The target was a tail assembly chaperone from Stappiaceae.

Target sequence: MSQKTTPVELTLEEPVEHGGKTFDKLTFARKRKVRDLVAADDYKSILQKTGAVYASMAGVPAEVILDLDADDYANLEEQVAPLMGKSWEDVKMGFLTEEAASYGMQTAVQAELAKRAKASD

Starting antibody Fv, with the heavy and light chains each numbered sequentially: VH: EVQLVQSGAEVKKPGSSVKVSCKASGGKSKFPLYSWVRQAPGQGLEWMGAILQPLNVANYAQKFQGRVTITADESTSTAYMELSSLRSEDTAVYYCARELLLSREQNYWGQGTLVTVSS VL: NFMLTQPHSVSESPGKTVTISCTRSSGSFGSEFVQWYQQRPGSAPTTVIYERNKRGSGVPDRFSGSIDSSSNSASLTISGLKTEDEADYYCQSPDIELQEPIFGGGTKLTVL

The predicted pose of the binder on its target:
Amino acid sequence: MSQKTTPVELTLEEPVEHGGKTFDKLTFARKRKVRDLVAADDYKSILQKTGAVYASMAGVPAEVILDLDADDYANLEEQVAPLMGKSWEDVKMGFLTEEAASYGMQTAVQAELAKRAKASD
Amino acid sequence: EVQLVQSGAEVKKPGSSVKVSCKASGGKSKFPLYSWVRQAPGQGLEWMGAILQPLNVANYAQKFQGRVTITADESTSTAYMELSSLRSEDTAVYYCARELLLSREQNYWGQGTLVTVSS
Amino acid sequence: NFMLTQPHSVSESPGKTVTISCTRSSGSFGSEFVQWYQQRPGSAPTTVIYERNKRGSGVPDRFSGSIDSSSNSASLTISGLKTEDEADYYCQSPDIELQEPIFGGGTKLTVL
């Protein structure tokens, strides 16, 4: 039987207004799924992509996450980390690699990440 | 607020090298990107290269490949650009800029460093 | 490999609206970012537009960015033109094949 995760509830220090609603709490009641990654496809930057994944998990519009106070966002990342799975850091590095193309860094970043992956084996 | 302070103006002879520093203060970022852009007198902006921390990976514009080296010191929040085999056409203002990839607000630019190459 | 073509200069009167174009010579902008930088005489550049259409910190809402896919052109629009808007303006977008950010040639805006 899989009673595997405790929901993560975050009370926001700075509530977010969106669409005529006030968001003062976010609830993450499940682990990240492949469908949550599809939400990132609409965005290019690492911040927008990661925010869209969190929003998909919390069942809120992406704008709610993107409009969070910076300290609330940092707290969100710390508290939801157990729900994101072992591959989440690799997924974020993939987002970084995509954005790095905009700055002429994609090939260099890809090579360094591949080098580090081999070294940790 | 992020502030970028660059080293002072330099006068160099042809064939020598110059190393310009760029010290950042303020701003939070897991992935600071330091870019170097130059501007010859009366000319437009020209990208030279960039370095991304903490990975310490650099990439250079094809035009400067082999003459430019960009490094960074994470402990002092300082990026460096070294240009070798200087010629008179390298006379320019050299700017650093810092992107805050995860916080994604805007580039911050240093004040510029005038490098004059003359005999 | 592409170039970003900007008009060399544009001029307009205070209170009016000006649009500065940035045309990509080959391939489309697609979903790539486009930045706009302002450089006043004797000063370092500052960011006025990032991520295609977002204003930089402290930039008045009379500055706006847009992309028109039919003309393969990005635009910086300045409404309610003020004398302090007199500056050089540069667009920038990445060339993914070269792995280089490409700057436009710059546009001198004169406010008459």

All structures and changes in binding described here were predicted by a computational model, and none was measured.

The first design carried heavy Ala50Glu in CDR-H2, where the alanine had only grazed target Met105. Predicted affinity fell sharply against the starting template, and the complex could not be modelled reliably. A larger, charged side chain probably fitted poorly beside the nonpolar methionine.

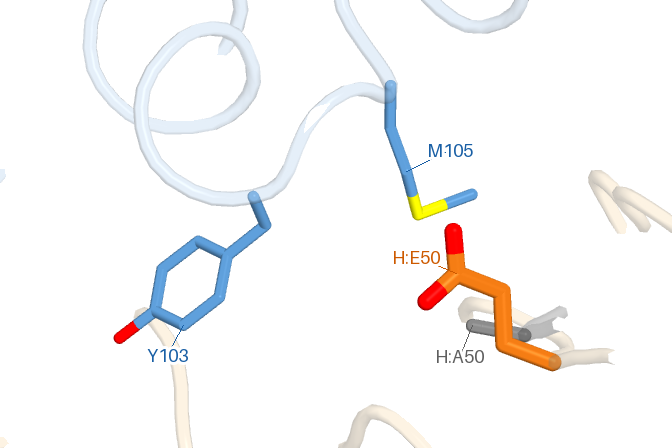
Heavy Ala50Glu beside target Tyr103 and Met105, with the old side chain gray, the new one orange and target residues blue. Only one of the repeated predictions is pictured each time, with dashes for its possible hydrogen bonds; only those that persist from model to model count as bonds in the text.

Next came heavy Leu52Val/Ala58Leu with light Ser31Gly. Heavy Leu52 had rested against target Leu96, heavy Ala58 had brushed target Met105 and Ala108, and light Ser31 had just reached target Lys44. This design badly underperformed the template in silico. It yielded no dependable binding geometry, so contacts could not explain the loss.

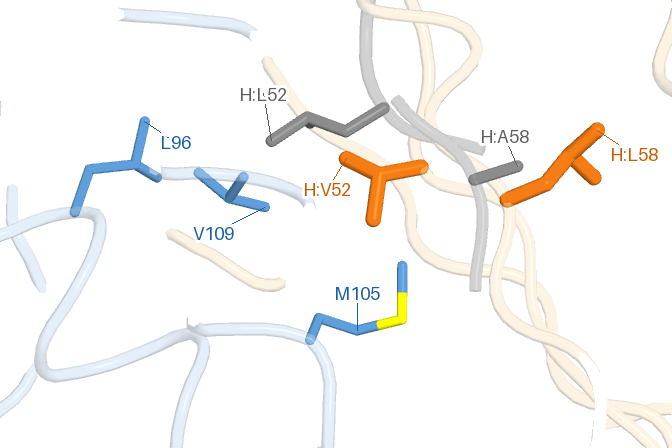
Heavy Leu52Val/Ala58Leu with target Leu96, Met105 and Val109.

Light Pro101Leu replaced a CDR-L3 proline that lay against target Tyr103. Predicted affinity rose, and the design became the template. The leucine kept that contact, while nearby light Gln99 traded a hydrogen bond to the backbone of target Thr107 for one to that of Met105. A more flexible nonpolar residue may have let the loop settle better around the aromatic ring.

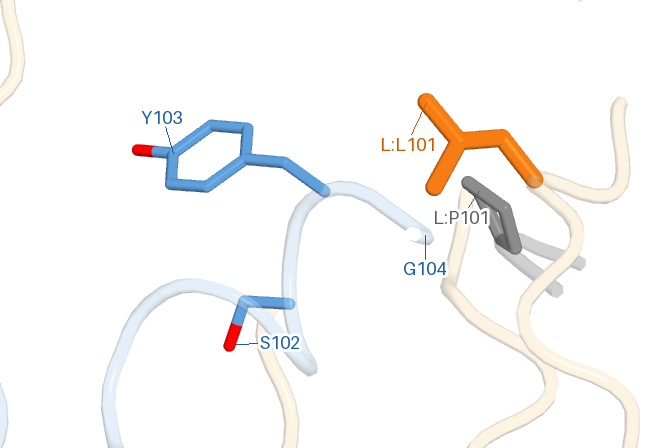
Light Pro101Leu with target Ser102, Tyr103 and Gly104.

Heavy Leu101Tyr was then combined with light Glu100Tyr/Leu101Asp. Heavy Leu101, in CDR-H3, had contacted target Leu96, Glu99 and Tyr103; light Glu100 had skimmed target Gly104, and light Leu101 had met target Tyr103. The result was a steep fall in predicted affinity, with no trustworthy placement of the antibody. Crowding by the new rings or a charge against target Tyr103 could have been responsible.

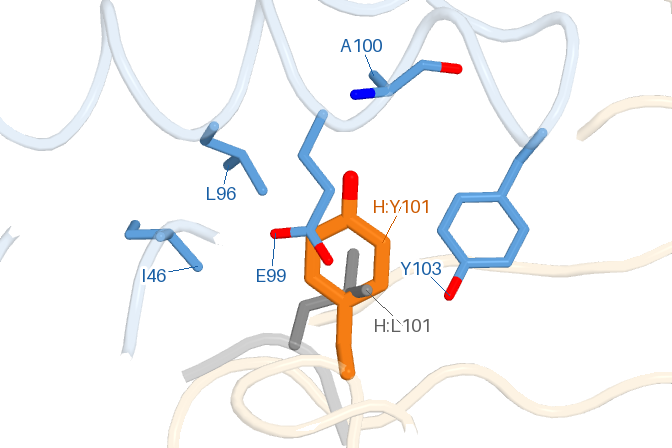
Heavy Leu101Tyr among target Ile46, Leu96, Glu99 and Tyr103.

Light Gln99Asn shortened a CDR-L3 residue that had lain along target Gly104 and Gln106 and hydrogen-bonded to the backbone of Met105 and Gln106. In silico, it underperformed the template. The asparagine bonded to the backbone of target Gln106 and Thr107 and to the Thr107 side chain, but lost the packing. The longer glutamine apparently offered a fit that the new bonds did not replace.

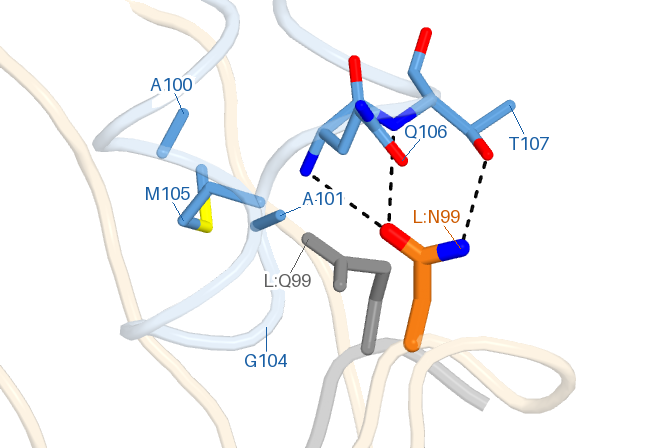
Light Gln99Asn beside target Gly104, Met105, Gln106 and Thr107.

The following design joined heavy Leu33Glu/Leu55Phe to light Pro94Gln. Heavy Leu33 had touched target Tyr103 and Met105, and light Pro94 target Ser102. Heavy Leu55 had leaned on target Val109 and Leu113, its backbone bonded to target Arg116. Predicted affinity fell far below the template's, and no credible complex emerged. Placing a carboxylate against nonpolar surface was one plausible cause, although no replacement was tested alone.

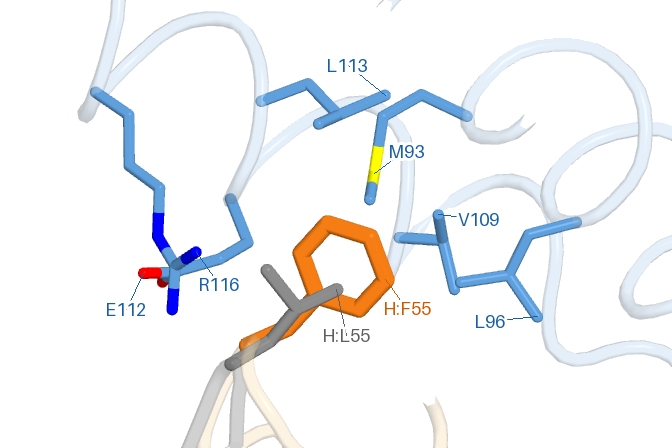
Heavy Leu55Phe near target Leu96, Val109, Leu113 and Arg116.

Heavy Glu99Val/Leu101Val/Leu102Tyr altered CDR-H3. Heavy Glu99 had contacted target Tyr103, heavy Leu101 target Leu96, Glu99 and Tyr103, and heavy Leu102 target Ile46. The design outperformed the template in silico and took its place. Both valines sat against target Tyr103, while the new tyrosine reached target Ile46, Leu47, Thr50 and Glu77 and hydrogen-bonded to Thr50, Tyr73 and Glu77. Its ring and hydroxyl seemed well matched to this partly nonpolar, partly polar site, though removing a charge beside target Tyr103 may also have helped.

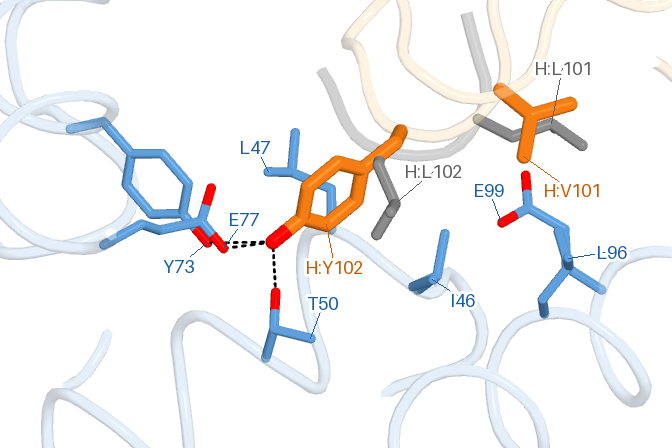
Heavy Leu101Val/Leu102Tyr with target Ile46, Leu47, Thr50, Tyr73 and Glu77.

Heavy Phe31Trp/Glu105Ser and light Pro94Val followed. Heavy Phe31, in CDR-H1, had lain on target Met93 and Leu96, heavy Glu105 had made no lasting contact, and light Pro94 had met target Ser102. Predicted affinity rose, and all three replacements were carried forward. The tryptophan kept the old contacts and added target Ile46 and Lys92; the serine stayed free and the valine remained at target Ser102. A close approach between like charges, heavy Lys30 and target Lys92, also disappeared. Broader coverage by the indole was a likely but unisolated contributor.

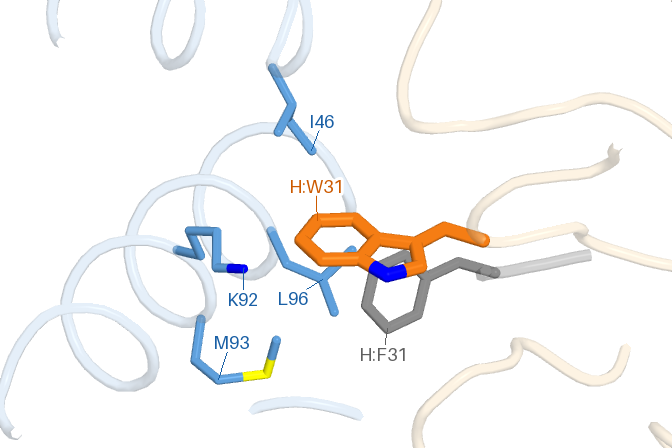
Heavy Phe31Trp with target Ile46, Lys92, Met93 and Leu96.

Heavy Pro54Ile/Leu100Asp with light Ile96Lys changed the margins of the interface. Heavy Pro54 had grazed target Leu96, light Ile96 had grazed target Ala101, and heavy Leu100 had lacked a stable partner. This combination outperformed the template in silico and succeeded it. The lysine settled against target Ala101, the isoleucine faintly touched target Leu96 and Arg116, and the aspartate just reached target Tyr103. Heavy Val101 lost contact with target Glu99. These small shifts did not clearly explain the gain.

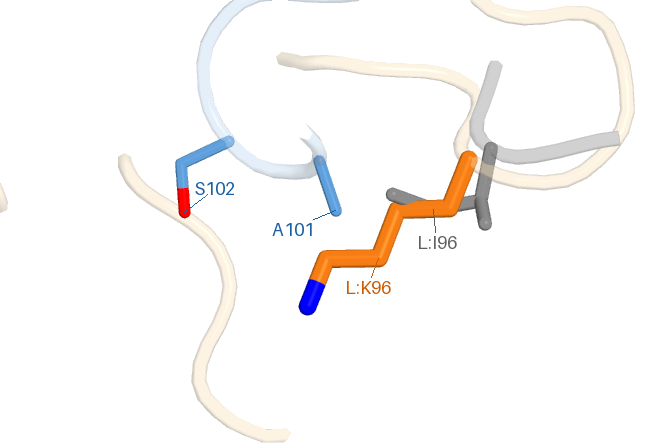
Light Ile96Lys beside target Ala101 and Ser102.

Heavy Leu55Asp/Asn59Gln was paired with light Leu101Ile. Heavy Leu55 had covered target Leu96, Val109 and Leu113, heavy Asn59 had touched target Met105 and bonded to the Gly104 backbone, and light Leu101 had met target Tyr103. There was a large fall in predicted affinity. The aspartate formed a salt bridge with target Arg116, but gave up the hydrophobic patch and sat near the like charge of target Glu112. The glutamine lost the backbone bond, the isoleucine kept its contact, and heavy Tyr102 lost its bond to target Tyr73. The salt bridge presumably could not offset the losses and the repulsion.

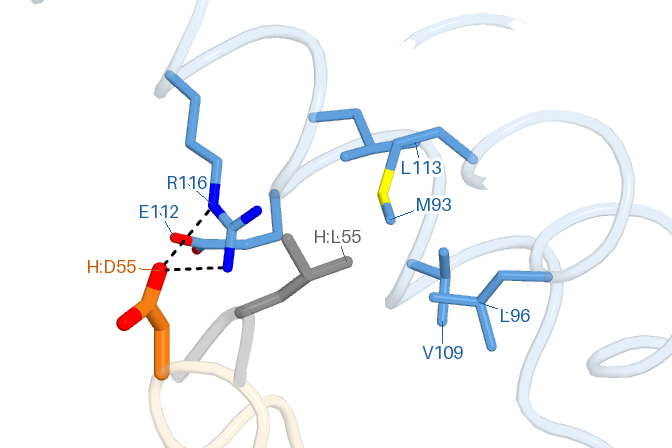
Heavy Leu55Asp with target Leu96, Val109, Glu112, Leu113 and Arg116.

Light Lys96Leu replaced the lysine lying against target Ala101. Predicted affinity was essentially unchanged, and the template kept lysine. Leucine made the same contact, suggesting that the positive charge mattered little here.

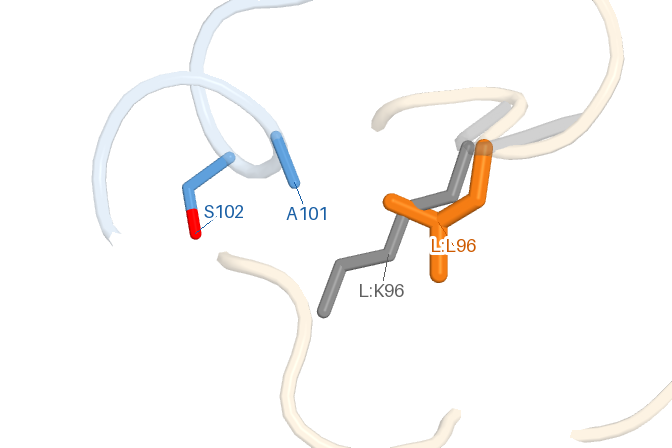
Light Lys96Leu beside target Ala101 and Ser102.

In heavy Trp31Asp/Ala50Ile/Val99Phe, the outgoing tryptophan had spanned target Ile46, Lys92, Met93 and Leu96, the alanine had brushed target Met105, and the valine had touched target Tyr103. The design underperformed the template in silico by a wide margin. The isoleucine and phenylalanine engaged target Met105 and Tyr103 respectively, but the aspartate found no lasting partner. Target Glu77 also lost its salt bridge to heavy Lys30 and its hydrogen bond to heavy Tyr102. Removing the indole probably cost much, though the bulkier residues may have contributed.

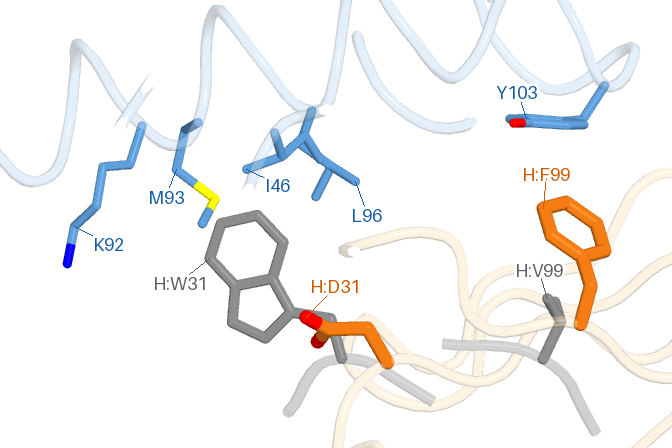
Heavy Trp31Asp/Val99Phe with target Ile46, Lys92, Met93, Leu96 and Tyr103.

Another design combined heavy Tyr102Lys/Ser103Thr with light Gln99Asn. The tyrosine had rested on target Ile46 and Leu47 and bonded to Thr50, Tyr73 and Glu77; the serine had skimmed target Leu47, and the glutamine had followed target Gly104 to Gln106. Relative to the template, predicted affinity fell. The lysine retained target Ile46 and Leu47 and formed a salt bridge with Glu77, while heavy Lys30 lost its own. The threonine met target Leu47, and the asparagine again bonded to target Thr107. Losing the tyrosine's hydrogen bonds may have hurt, but light Gln99Asn had already been unfavorable alone.

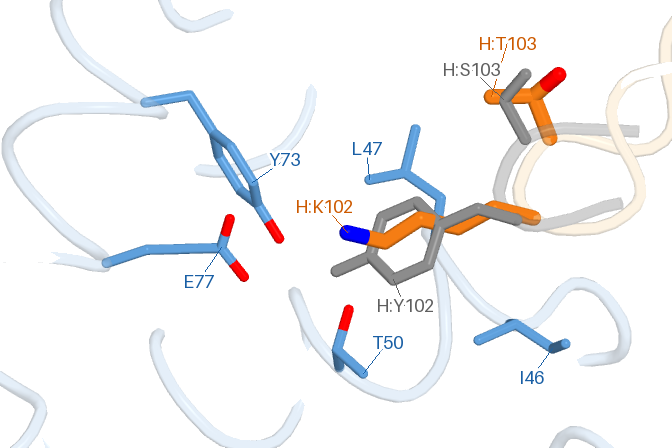
Heavy Tyr102Lys/Ser103Thr with target Ile46, Leu47, Thr50, Tyr73 and Glu77.

Heavy Tyr102Pro changed only that tyrosine, which besides its side-chain contacts had shared a backbone hydrogen bond with target Leu47. Predicted affinity fell steeply. The proline merely grazed target Glu99, and the salt bridge from heavy Lys30 to target Glu77 vanished. Lacking an aromatic ring, a hydroxyl and a backbone NH, proline probably both emptied the site and distorted the loop.

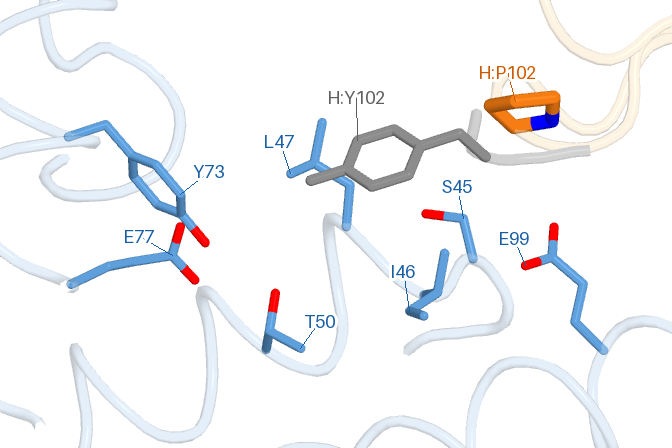
Heavy Tyr102Pro with target Ile46, Leu47, Thr50, Tyr73, Glu77 and Glu99.

The best design overall carried heavy Phe31Trp/Pro54Ile/Glu99Val/Leu100Asp/Leu101Val/Leu102Tyr/Glu105Ser and light Pro94Val/Ile96Lys/Pro101Leu. It far outperformed the starting antibody in silico, and its interface was predicted with confidence.

Its sequence: VH: EVQLVQSGAEVKKPGSSVKVSCKASGGKSKWPLYSWVRQAPGQGLEWMGAILQILNVANYAQKFQGRVTITADESTSTAYMELSSLRSEDTAVYYCARVDVYSRSQNYWGQGTLVTVSS VL: NFMLTQPHSVSESPGKTVTISCTRSSGSFGSEFVQWYQQRPGSAPTTVIYERNKRGSGVPDRFSGSIDSSSNSASLTISGLKTEDEADYYCQSVDKELQELIFGGGTKLTVL

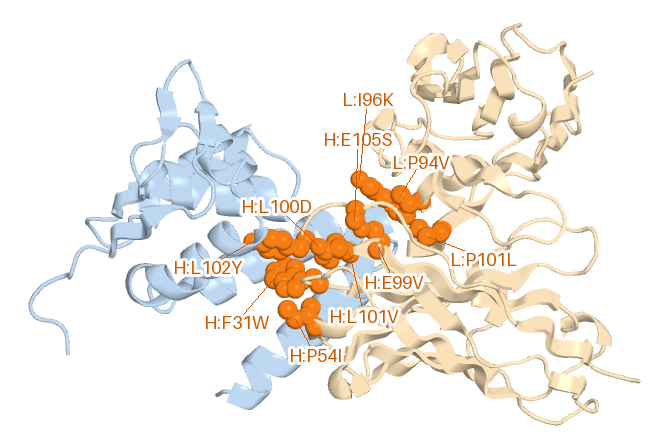
The whole final complex, with the target pale blue, the antibody pale orange and side chains that differ from the start as orange spheres.

Taken together, the predictions favored large aromatic residues at two heavy-chain positions. Tyrosine at heavy 102 combined packing against target Ile46 and Leu47 with hydrogen bonds to Thr50, Tyr73 and Glu77. Tryptophan at heavy 31, though never tested alone, bridged target Ile46, Met93 and Leu96. Around target Tyr103, the preferred designs placed aliphatic side chains at heavy 33, 99 and 101 and light 101, and they kept leucines at heavy 52 and 55 over the patch formed by target Leu96, Val109 and Leu113. Their key polar residues had specific partners: heavy Lys30 paired with target Glu77, while heavy Asn59 and light Gln99 bonded to the target backbone from Gly104 to Gln106. Light 96 accepted either lysine or leucine.

The predictions disfavored proline at heavy 102, glutamate at heavy 50 and the shorter asparagine at light 99. Every design that put an acidic residue in place of a hydrophobic one at heavy 31, 33 or 55 or light 101 also lost much predicted affinity, although each carried other replacements too.